Replacements in an antibody Fv against a KTSC domain protein

The target was a KTSC domain-containing protein from Paenibacillus: MKPNMLFIGSKQIDYVQYDEASGQLYIHYATGRTDAYCSVSPHWYERLLHSENRYDDVVQLTVRSRSESSDQRAVSVDRGSRSN

The starting Fv, with heavy and light chains each numbered sequentially, was: VH: QVQLTESGPGLVAPSQSLSITCTVSGFSLTNAVVHWVRQPPGKGLEWLVVILLPDLTAYNSALKSRLSISKDNSKSQVFLKMNSLQTDDTAMYYCARRGLFYYWGQGTTLTVSS VL: DIELTQSPATLSVTPGDSVSLSCRASQSVSNLLHWYQQKSHESPRLLIKYADHRISGIPSRFSGSGSGTDFTLSINSVETEDFGMYFCQQPSSEVLTFGGGTKLEIK

Modelled complex:
């Protein structure tokens, strides 16, 4: 059974939450900010669960999403921004 | 300023139900993760339940059949309900934010006594 | 569930003493162990995250160490405001658990 909260344990990122039904990954930063990333596959998350460097994998997701089109970009949910 | 404040009935009889409210301020509940934790008098802390984003829930397995959690984002309130109360449910009940508990409420005491 | 065992249950000291509190996990939690302080009639306060990262505003006399299953909270030169309960907590997976606590009290 997949965990509801997966702790990353870094100074920058506390944990992630993956909602398989919506394909959304929530990144909970140490600052209290939460960002949502859409279209995250269950296969990617399963690899994250077994990763020896979860921080690097999550950071790579955020970097890849920033270099792609705006329709794949994460939105912040901390400020009441639209979710997706 | 982030704040959490618990409120509840204080005293209830055994076998009845508990309803406790956590009122939050300084952050949007729509985008927040909130936990309930309790502490019996003179004892340690016991995690009860979390409401995750957007509205997913996870429960302490030992108490799952008696607990429910819900929220009202527009009122900035999180609700804990516990059924079939017994005297060993007497405790201070806290709400706390996140999975590292940077922010705790002041707690509300529940006494279960006939 | 991962069980956390704290020892000793009670530690009686004089202000100025240095102390160490132990937390042992039933299985490895990597560095995912946090320490809380709870003074009498107060809510818990996060002191140390991820075994050894002191939270902003926590005095430097507090430090944490350990990884895997064996963790220590150290207090150099205990001050009168330090008396109270100390809990370790692990946040891994589905069930968050706390240790039973160590009471730090004046001798």
């Amino acid at each position: 059974m997949k965990p509801n909260m997966l702790f990353i344990g870094s100074k920058q990122i506390d944990y992630v939450q993956y909602d398989e039904a919506s394909g959304q990954l929530y990144i909970h930063y140490a600052t209290g900010r939460t960002d949502a990333y859409c279209s995250v596959s269950p296969h990617w998350y399963e690899r994250l669960l077994h990763s020896e460097n979860r921080y690097d994998d999550v950071v790579q997701l955020t970097v890849r999403s920033r270099s792609e089109s705006s329709d794949q970009r994460a939105v912040s949910v901390d400020r009441g921004s639209r979710s997706n | 300023q982030v704040q959490l404040t618990e409120s509840g009935p204080g005293l209830v009889a055994p076998s009845q139900s508990l309803s406790i409210t956590c009122t939050v301020s300084g952050f949007s509940l729509t985008n927040a993760v909130v936990h309930w934790v309790r502490q019996p008098p003179g004892k340690g802390l016991e995690w009860l339940v979390v409401i995750l984003l957007p509205d997913l829930t996870a429960y302490n397995s030992a108490l799952k059949s008696r607990l429910s959690i819900s929220k009202d984002n527009s009122k900035s309130q999180v609700f804990l309900k516990m059924n079939s109360l017994q005297t060993d449910d007497t405790a201070m009940y806290y709400c706390a934010r996140r999975g590292l508990f940077y922010y705790w409420g002041q707690g509300t005491t529940l006494t279960v006594s006939s | 569930d991962i069980e956390l065992t704290q020892s000793p249950a009670t530690l009686s000291v004089t202000p100025g003493d240095s102390v160490s509190l132990s937390c042992r996990a039933s299985q490895s939690v990597s560095n995912l162990l946090h320490w809380y302080q709870q003074k009498s009639h107060e809510s818990p306060r996060l002191l140390i995250k991820y075994a050894d990262h002191r939270i902003s505003g926590i005095p430097s006399r507090f430090s944490g160490s350990g990884s895997g299953t064996d963790f220590t909270l150290s207090i150099n030169s205990v001050e009168t405001e330090d008396f109270g309960m100390y809990f370790c907590q692990q946040p891994s997976s589905e069930v968050l658990t706390f240790g039973g606590g160590t009471k730090l009290e004046i001798k």

All structures and outcomes here came from computational prediction, not measurement, and may not reflect real binding.

Variant 1. Bearing light E94S, the binder was predicted to bind about as strongly as before. Light Glu94, in CDR-L3, had rested against target Pro3, whereas the shorter serine only grazed target Asn4. Small gains and losses appeared elsewhere, and the starting design remained the running best.

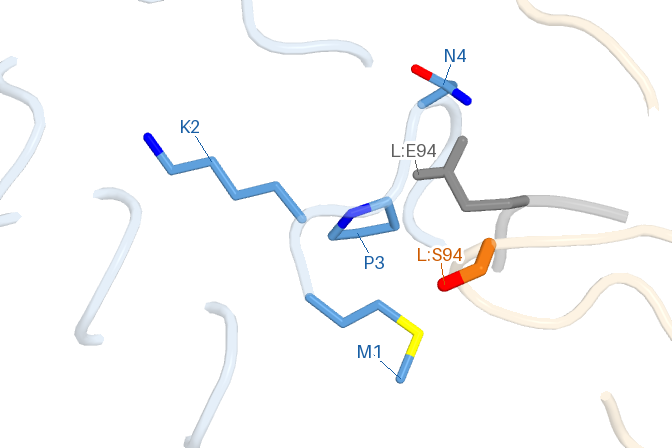
Light E94S beside target Pro3 and Asn4, with the old side chain gray, the new one orange and target residues blue. Each close-up shows one of several predicted models, with close polar atoms joined by dashes; the text counts only contacts that most of the models share.

Variant 2. Applied to this binder, light P91L was predicted to benefit binding. Both proline and leucine at this CDR-L3 position lay against target Phe7, but the longer, more flexible leucine may have fitted the aromatic ring better. The backbone of heavy Thr57 also gained a hydrogen bond to target Asn4. This became the running best.

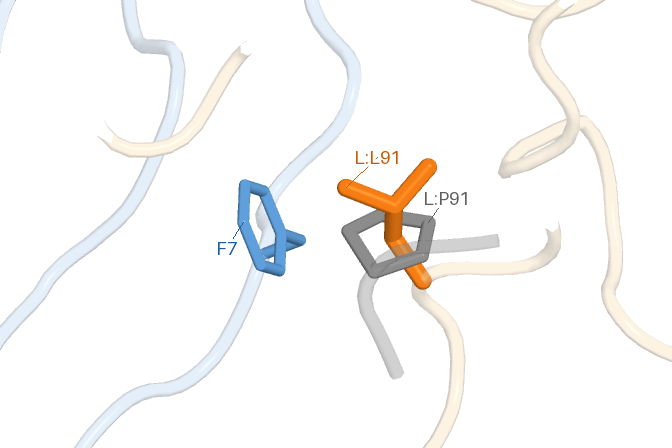
Light P91L beside target Phe7.

Variant 3. With heavy V33L in place, predicted binding was far worse. Heavy Val33, in CDR-H1, had only brushed target Tyr15 and His28. The leucine variant could not be placed reliably on the target, so no new contacts could explain the loss, though the longer side chain may have fitted poorly. It was dropped.

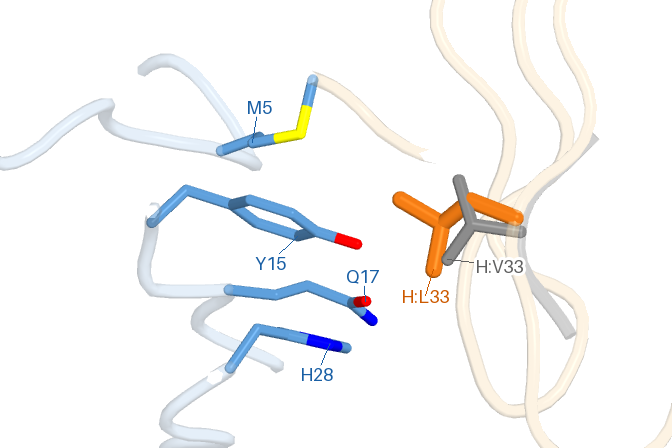
Heavy V33L with target Met5, Tyr15, Gln17 and His28.

Variant 4. When heavy F101R was made, predicted binding rose sharply. Neither residue at this CDR-H3 position kept a steady hold on the target, but the binder shifted. Heavy Arg98 and light Leu96 now met target Phe7, heavy Leu100 moved from target Asp14 to Thr31, and heavy Asn31 lost contacts with target Val77 and Asp78. The benefit was probably indirect, perhaps through reseating the loops around Phe7. This became the running best.

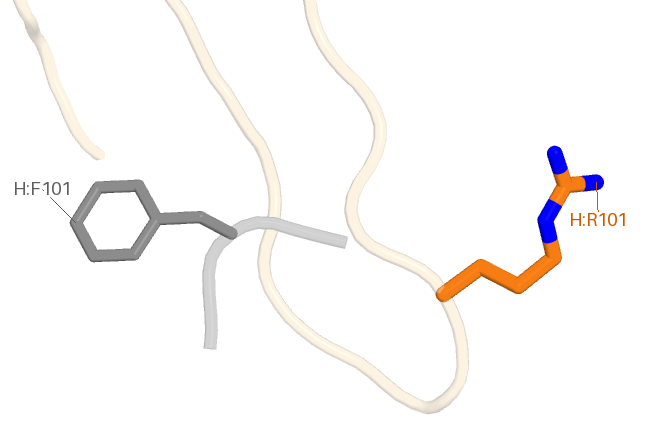
Heavy F101R, with the old binder laid onto the new pose and no target residue close enough to draw.

Variant 5. Bearing heavy P54F, the binder was expected to bind much less strongly. Heavy Pro54, in CDR-H2, had sat against target Tyr26. Phenylalanine adds bulk and removes proline's backbone constraint, but the modelled complex was too uncertain to show whether either mattered. Proline was kept.

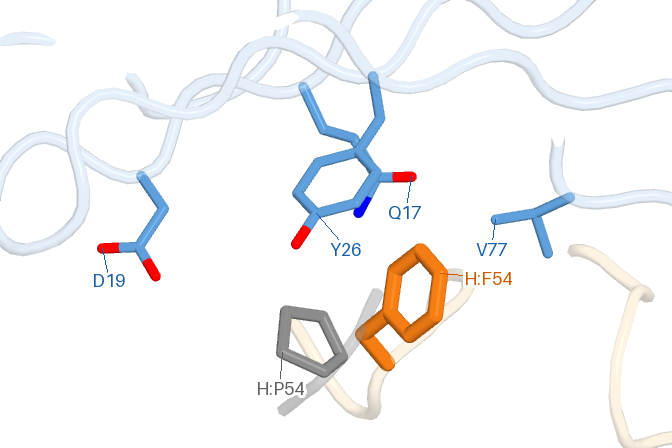
Heavy P54F with target Gln17, Asp19, Tyr26 and Val77.

Variant 6. Applied together, heavy T57Q, heavy R98Q and light E94F were predicted to be detrimental. Heavy Gln57 lost the backbone hydrogen bond to target Asn4. Heavy Gln98 lay against target Phe7 and Tyr15 but, being uncharged, gave up the salt bridge to target Asp14. Light Phe94 still touched target Pro3. No single replacement could be blamed, and none was kept.

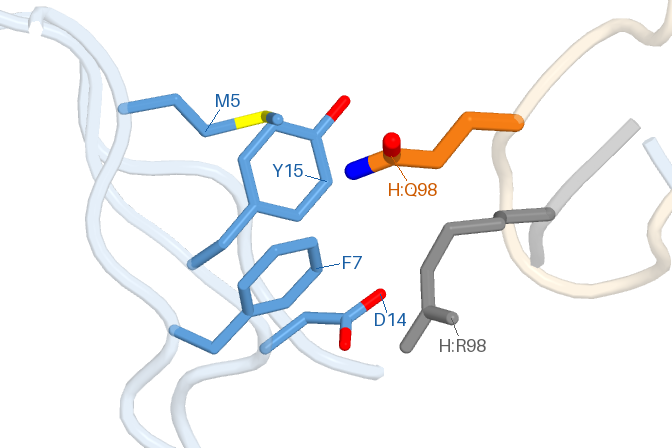
Heavy R98Q with target Met5, Phe7, Asp14 and Tyr15.

Variant 7. With light S92Y in place, predicted binding was about the same. Neither serine nor tyrosine at this CDR-L3 position engaged the target steadily. Nearby, light Glu94 gained contact with target Met5 and a hydrogen bond to the target's Asn4 backbone, without evident benefit. The running best stood.

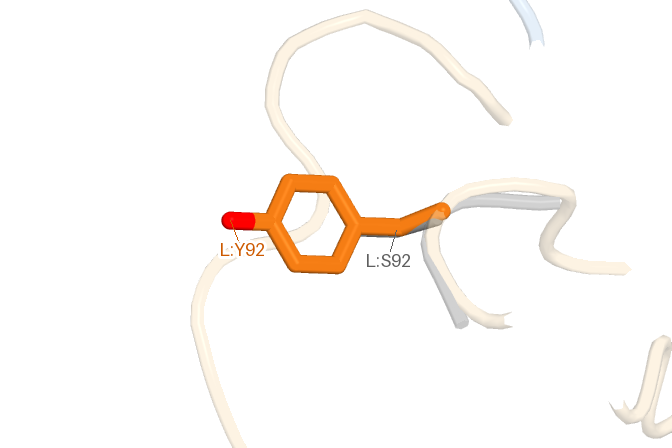
Light S92Y, with no target residue close enough to draw.

Variant 8. When light N31H, Y50N and L91V were made together, predicted binding fell steeply. Light His31 preserved the hydrogen bond to the backbone of target Gly9, and light Val91 still touched target Phe7. In CDR-L2, light Asn50 reached Gly9 but lost the packing and hydrogen bonds that tyrosine had made with target Asp14. Heavy Thr57 also lost its bond to target Asn4. Removing the tyrosine was a plausible cause, though never tested alone, and the set was discarded.

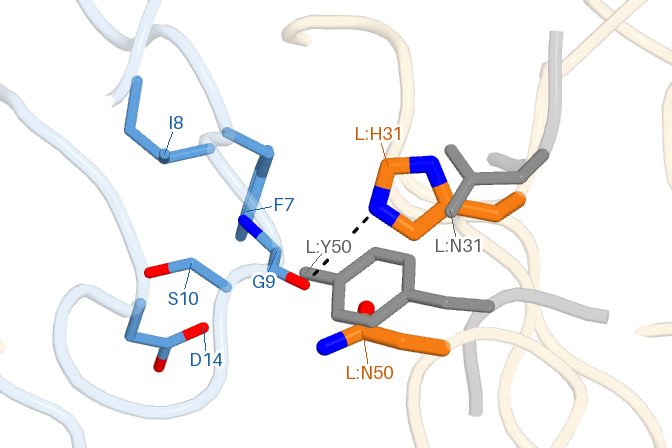
Light Y50N and N31H with target Phe7, Gly9 and Asp14.

Variant 9. Bearing heavy L56F, the binder was predicted to bind far more weakly. Heavy Leu56, in CDR-H2, had lain against target Asn4 and Asp19. A rigid ring might have been awkward beside these polar residues, but no dependable arrangement emerged to test that idea. Leucine stayed.

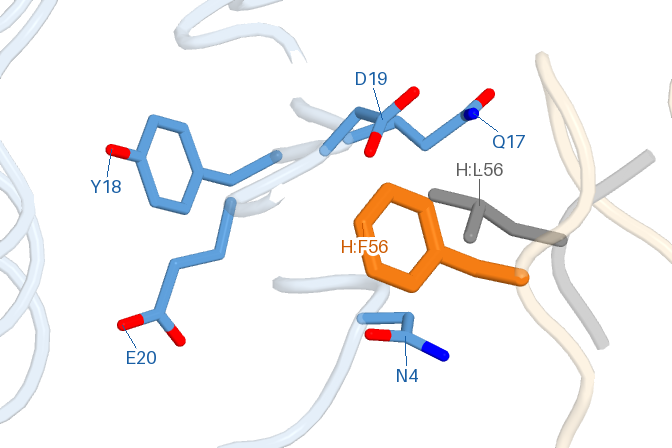
Heavy L56F, laid onto the earlier design's pose, with target Asn4, Gln17 and Asp19.

Variant 10. Applied together, heavy A58D, heavy R98M and light H53D were predicted to improve binding. In CDR-H2, heavy Ala58 had lacked steady contact, whereas aspartate met target Pro3 and hydrogen-bonded to Asn4 and the backbone of Asn4 and Met5. Carboxylates are good partners for backbone NH groups. Heavy Met98 stayed against target Phe7 without the salt bridge to Asp14, and light position 53 lost its faint touch on target Lys11. Heavy Asp58 seemed the likeliest contributor, but was not isolated. All three entered the running best.

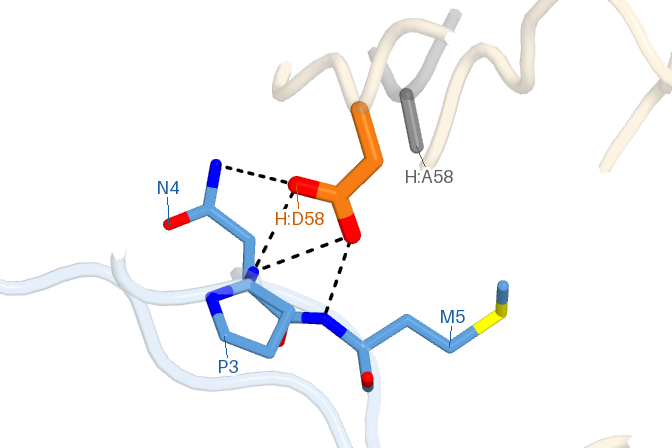
Heavy A58D with target Pro3, Asn4 and Met5.

Variant 11. With heavy L56Q in place, expected binding was little changed. Glutamine kept leucine's contacts with target Asn4 and Asp19 and added hydrogen bonds to target Asn4, Gln17 and the Tyr18 backbone. Such bonds must displace bonds to water, which may explain the lack of gain. It was not kept.

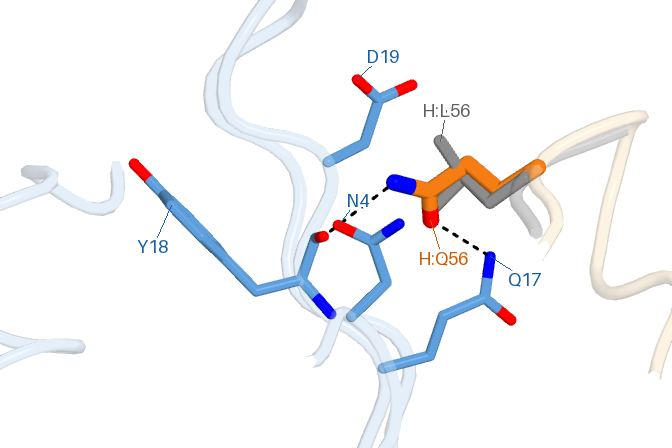
Heavy L56Q with target Asn4, Gln17, Tyr18 and Asp19.

Variant 12. When heavy L56F was made in the current running best, predicted binding dropped sharply. The ring touched target Asp19 but no longer Asn4. Heavy Leu53 and Pro54 also came away from target His28 and Tyr26, suggesting that phenylalanine unsettled CDR-H2 in this setting. It was again discarded.

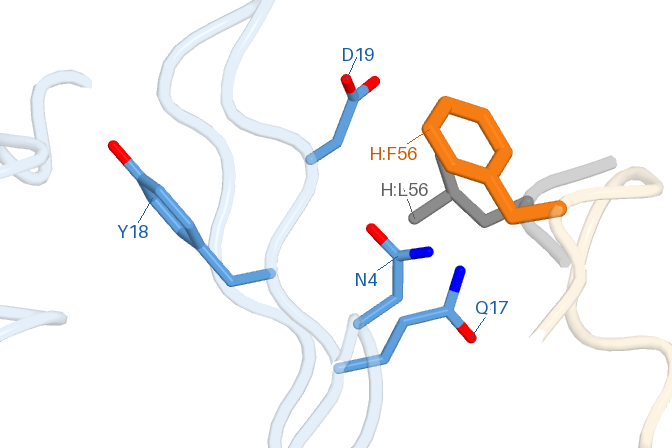
Heavy L56F with target Asn4, Gln17, Tyr18 and Asp19.

Variant 13. Bearing heavy V33L, the running best was predicted to bind less strongly. Leucine met target Tyr15 as valine had, but heavy His35 lost target Met5, heavy Leu53 lost target His28, and light Tyr50 lost its packing on target Asp14. The extra length may have pushed neighbouring contacts apart. Valine stayed.

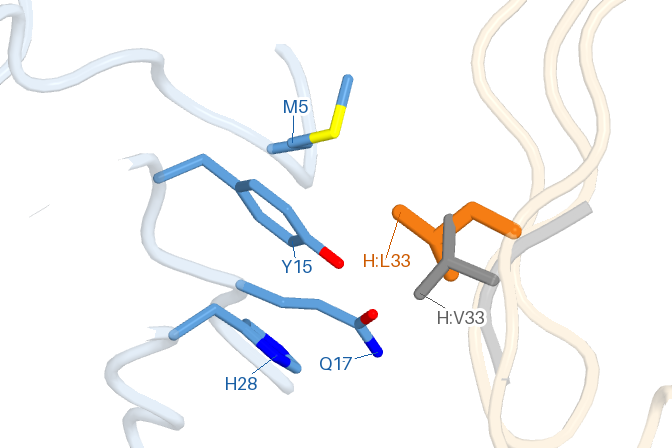
Heavy V33L with target Met5, Tyr15, Gln17 and His28.

Variant 14. Applied together, heavy P54F, heavy L56F and light S92Y were predicted to be roughly neutral. The binder shifted, with heavy Phe54 against target Tyr26 and Arg79, and heavy Phe56 against target Asn4 and Asp19. Light Tyr92 now packed and hydrogen-bonded at target His50 and Arg54, while some contacts with target Met5, Phe7 and His28 disappeared. Each phenylalanine had fared badly alone, so the new pose and contacts may have compensated. The running best was unchanged.

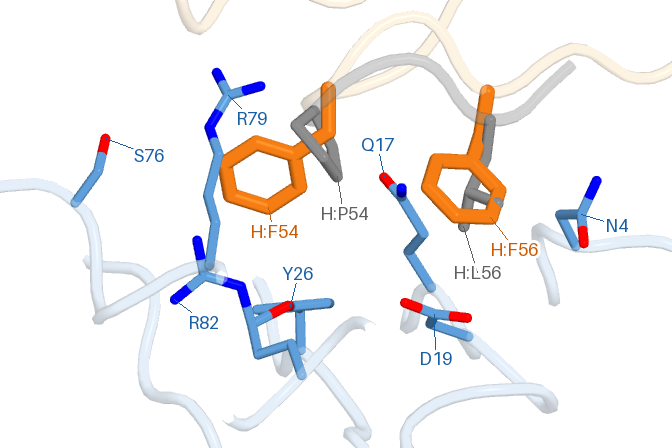
Heavy L56F and P54F with target Asn4, Asp19, Tyr26 and Arg79.

Variant 15. With heavy G99K in place, predicted binding stayed about level. Glycine in CDR-H3 had just grazed target Asp14, whereas lysine reached target Gly32 and formed a salt bridge with target Asp78. Light Lys49 meanwhile lost its salt bridge to Asp14, possibly cancelling the gain. Glycine was retained.

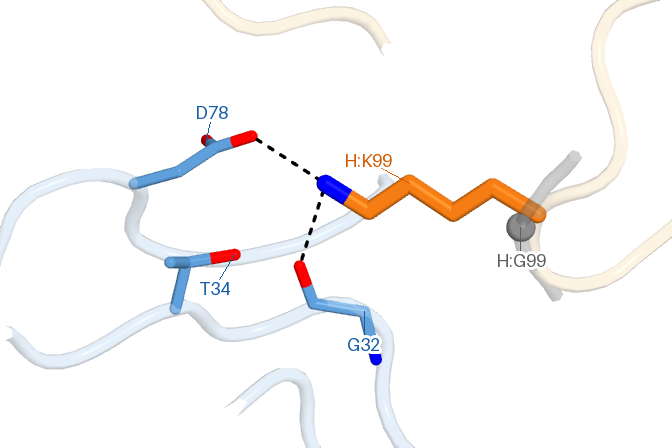
Heavy G99K with target Gly32, Thr34 and Asp78.

The best design overall was variant 10, carrying heavy A58D, R98M and F101R with light P91L and H53D. Its interface was confidently modelled, and it was predicted to bind far better than the start.

Its sequence was: VH: QVQLTESGPGLVAPSQSLSITCTVSGFSLTNAVVHWVRQPPGKGLEWLVVILLPDLTDYNSALKSRLSISKDNSKSQVFLKMNSLQTDDTAMYYCARMGLRYYWGQGTTLTVSS VL: DIELTQSPATLSVTPGDSVSLSCRASQSVSNLLHWYQQKSHESPRLLIKYADDRISGIPSRFSGSGSGTDFTLSINSVETEDFGMYFCQQLSSEVLTFGGGTKLEIK

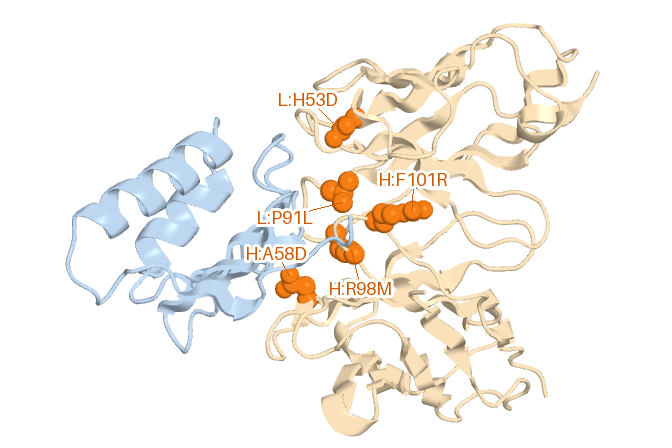
The final complex, with the target pale blue, the binder pale orange and side chains that differ from the start as orange spheres.

The predictions favored nonpolar packing around target Phe7, supplied by light Leu32, Tyr50, Leu91 and Leu96 and heavy Met98. They also favored hydrogen-bond partners for target Asn4 and Met5, from heavy Asp58 and the Thr57 backbone. Target Asp14 was held by light Tyr50 and Lys49, and heavy position 98 did not need a positive charge. Heavy Leu52, Leu53 and Pro54 covered the strand residues Gln17, Tyr26 and His28 of the target. Arginine was preferred to phenylalanine at heavy 101, apparently indirectly.

Compact valine suited heavy 33, and flexible leucine or glutamine suited heavy 56. The predictions argued against leucine at heavy 33, a lone phenylalanine replacement at heavy 54 or 56 and, less certainly, losing light Tyr50. Extra hydrogen bonds or salt bridges did not by themselves ensure better predicted binding.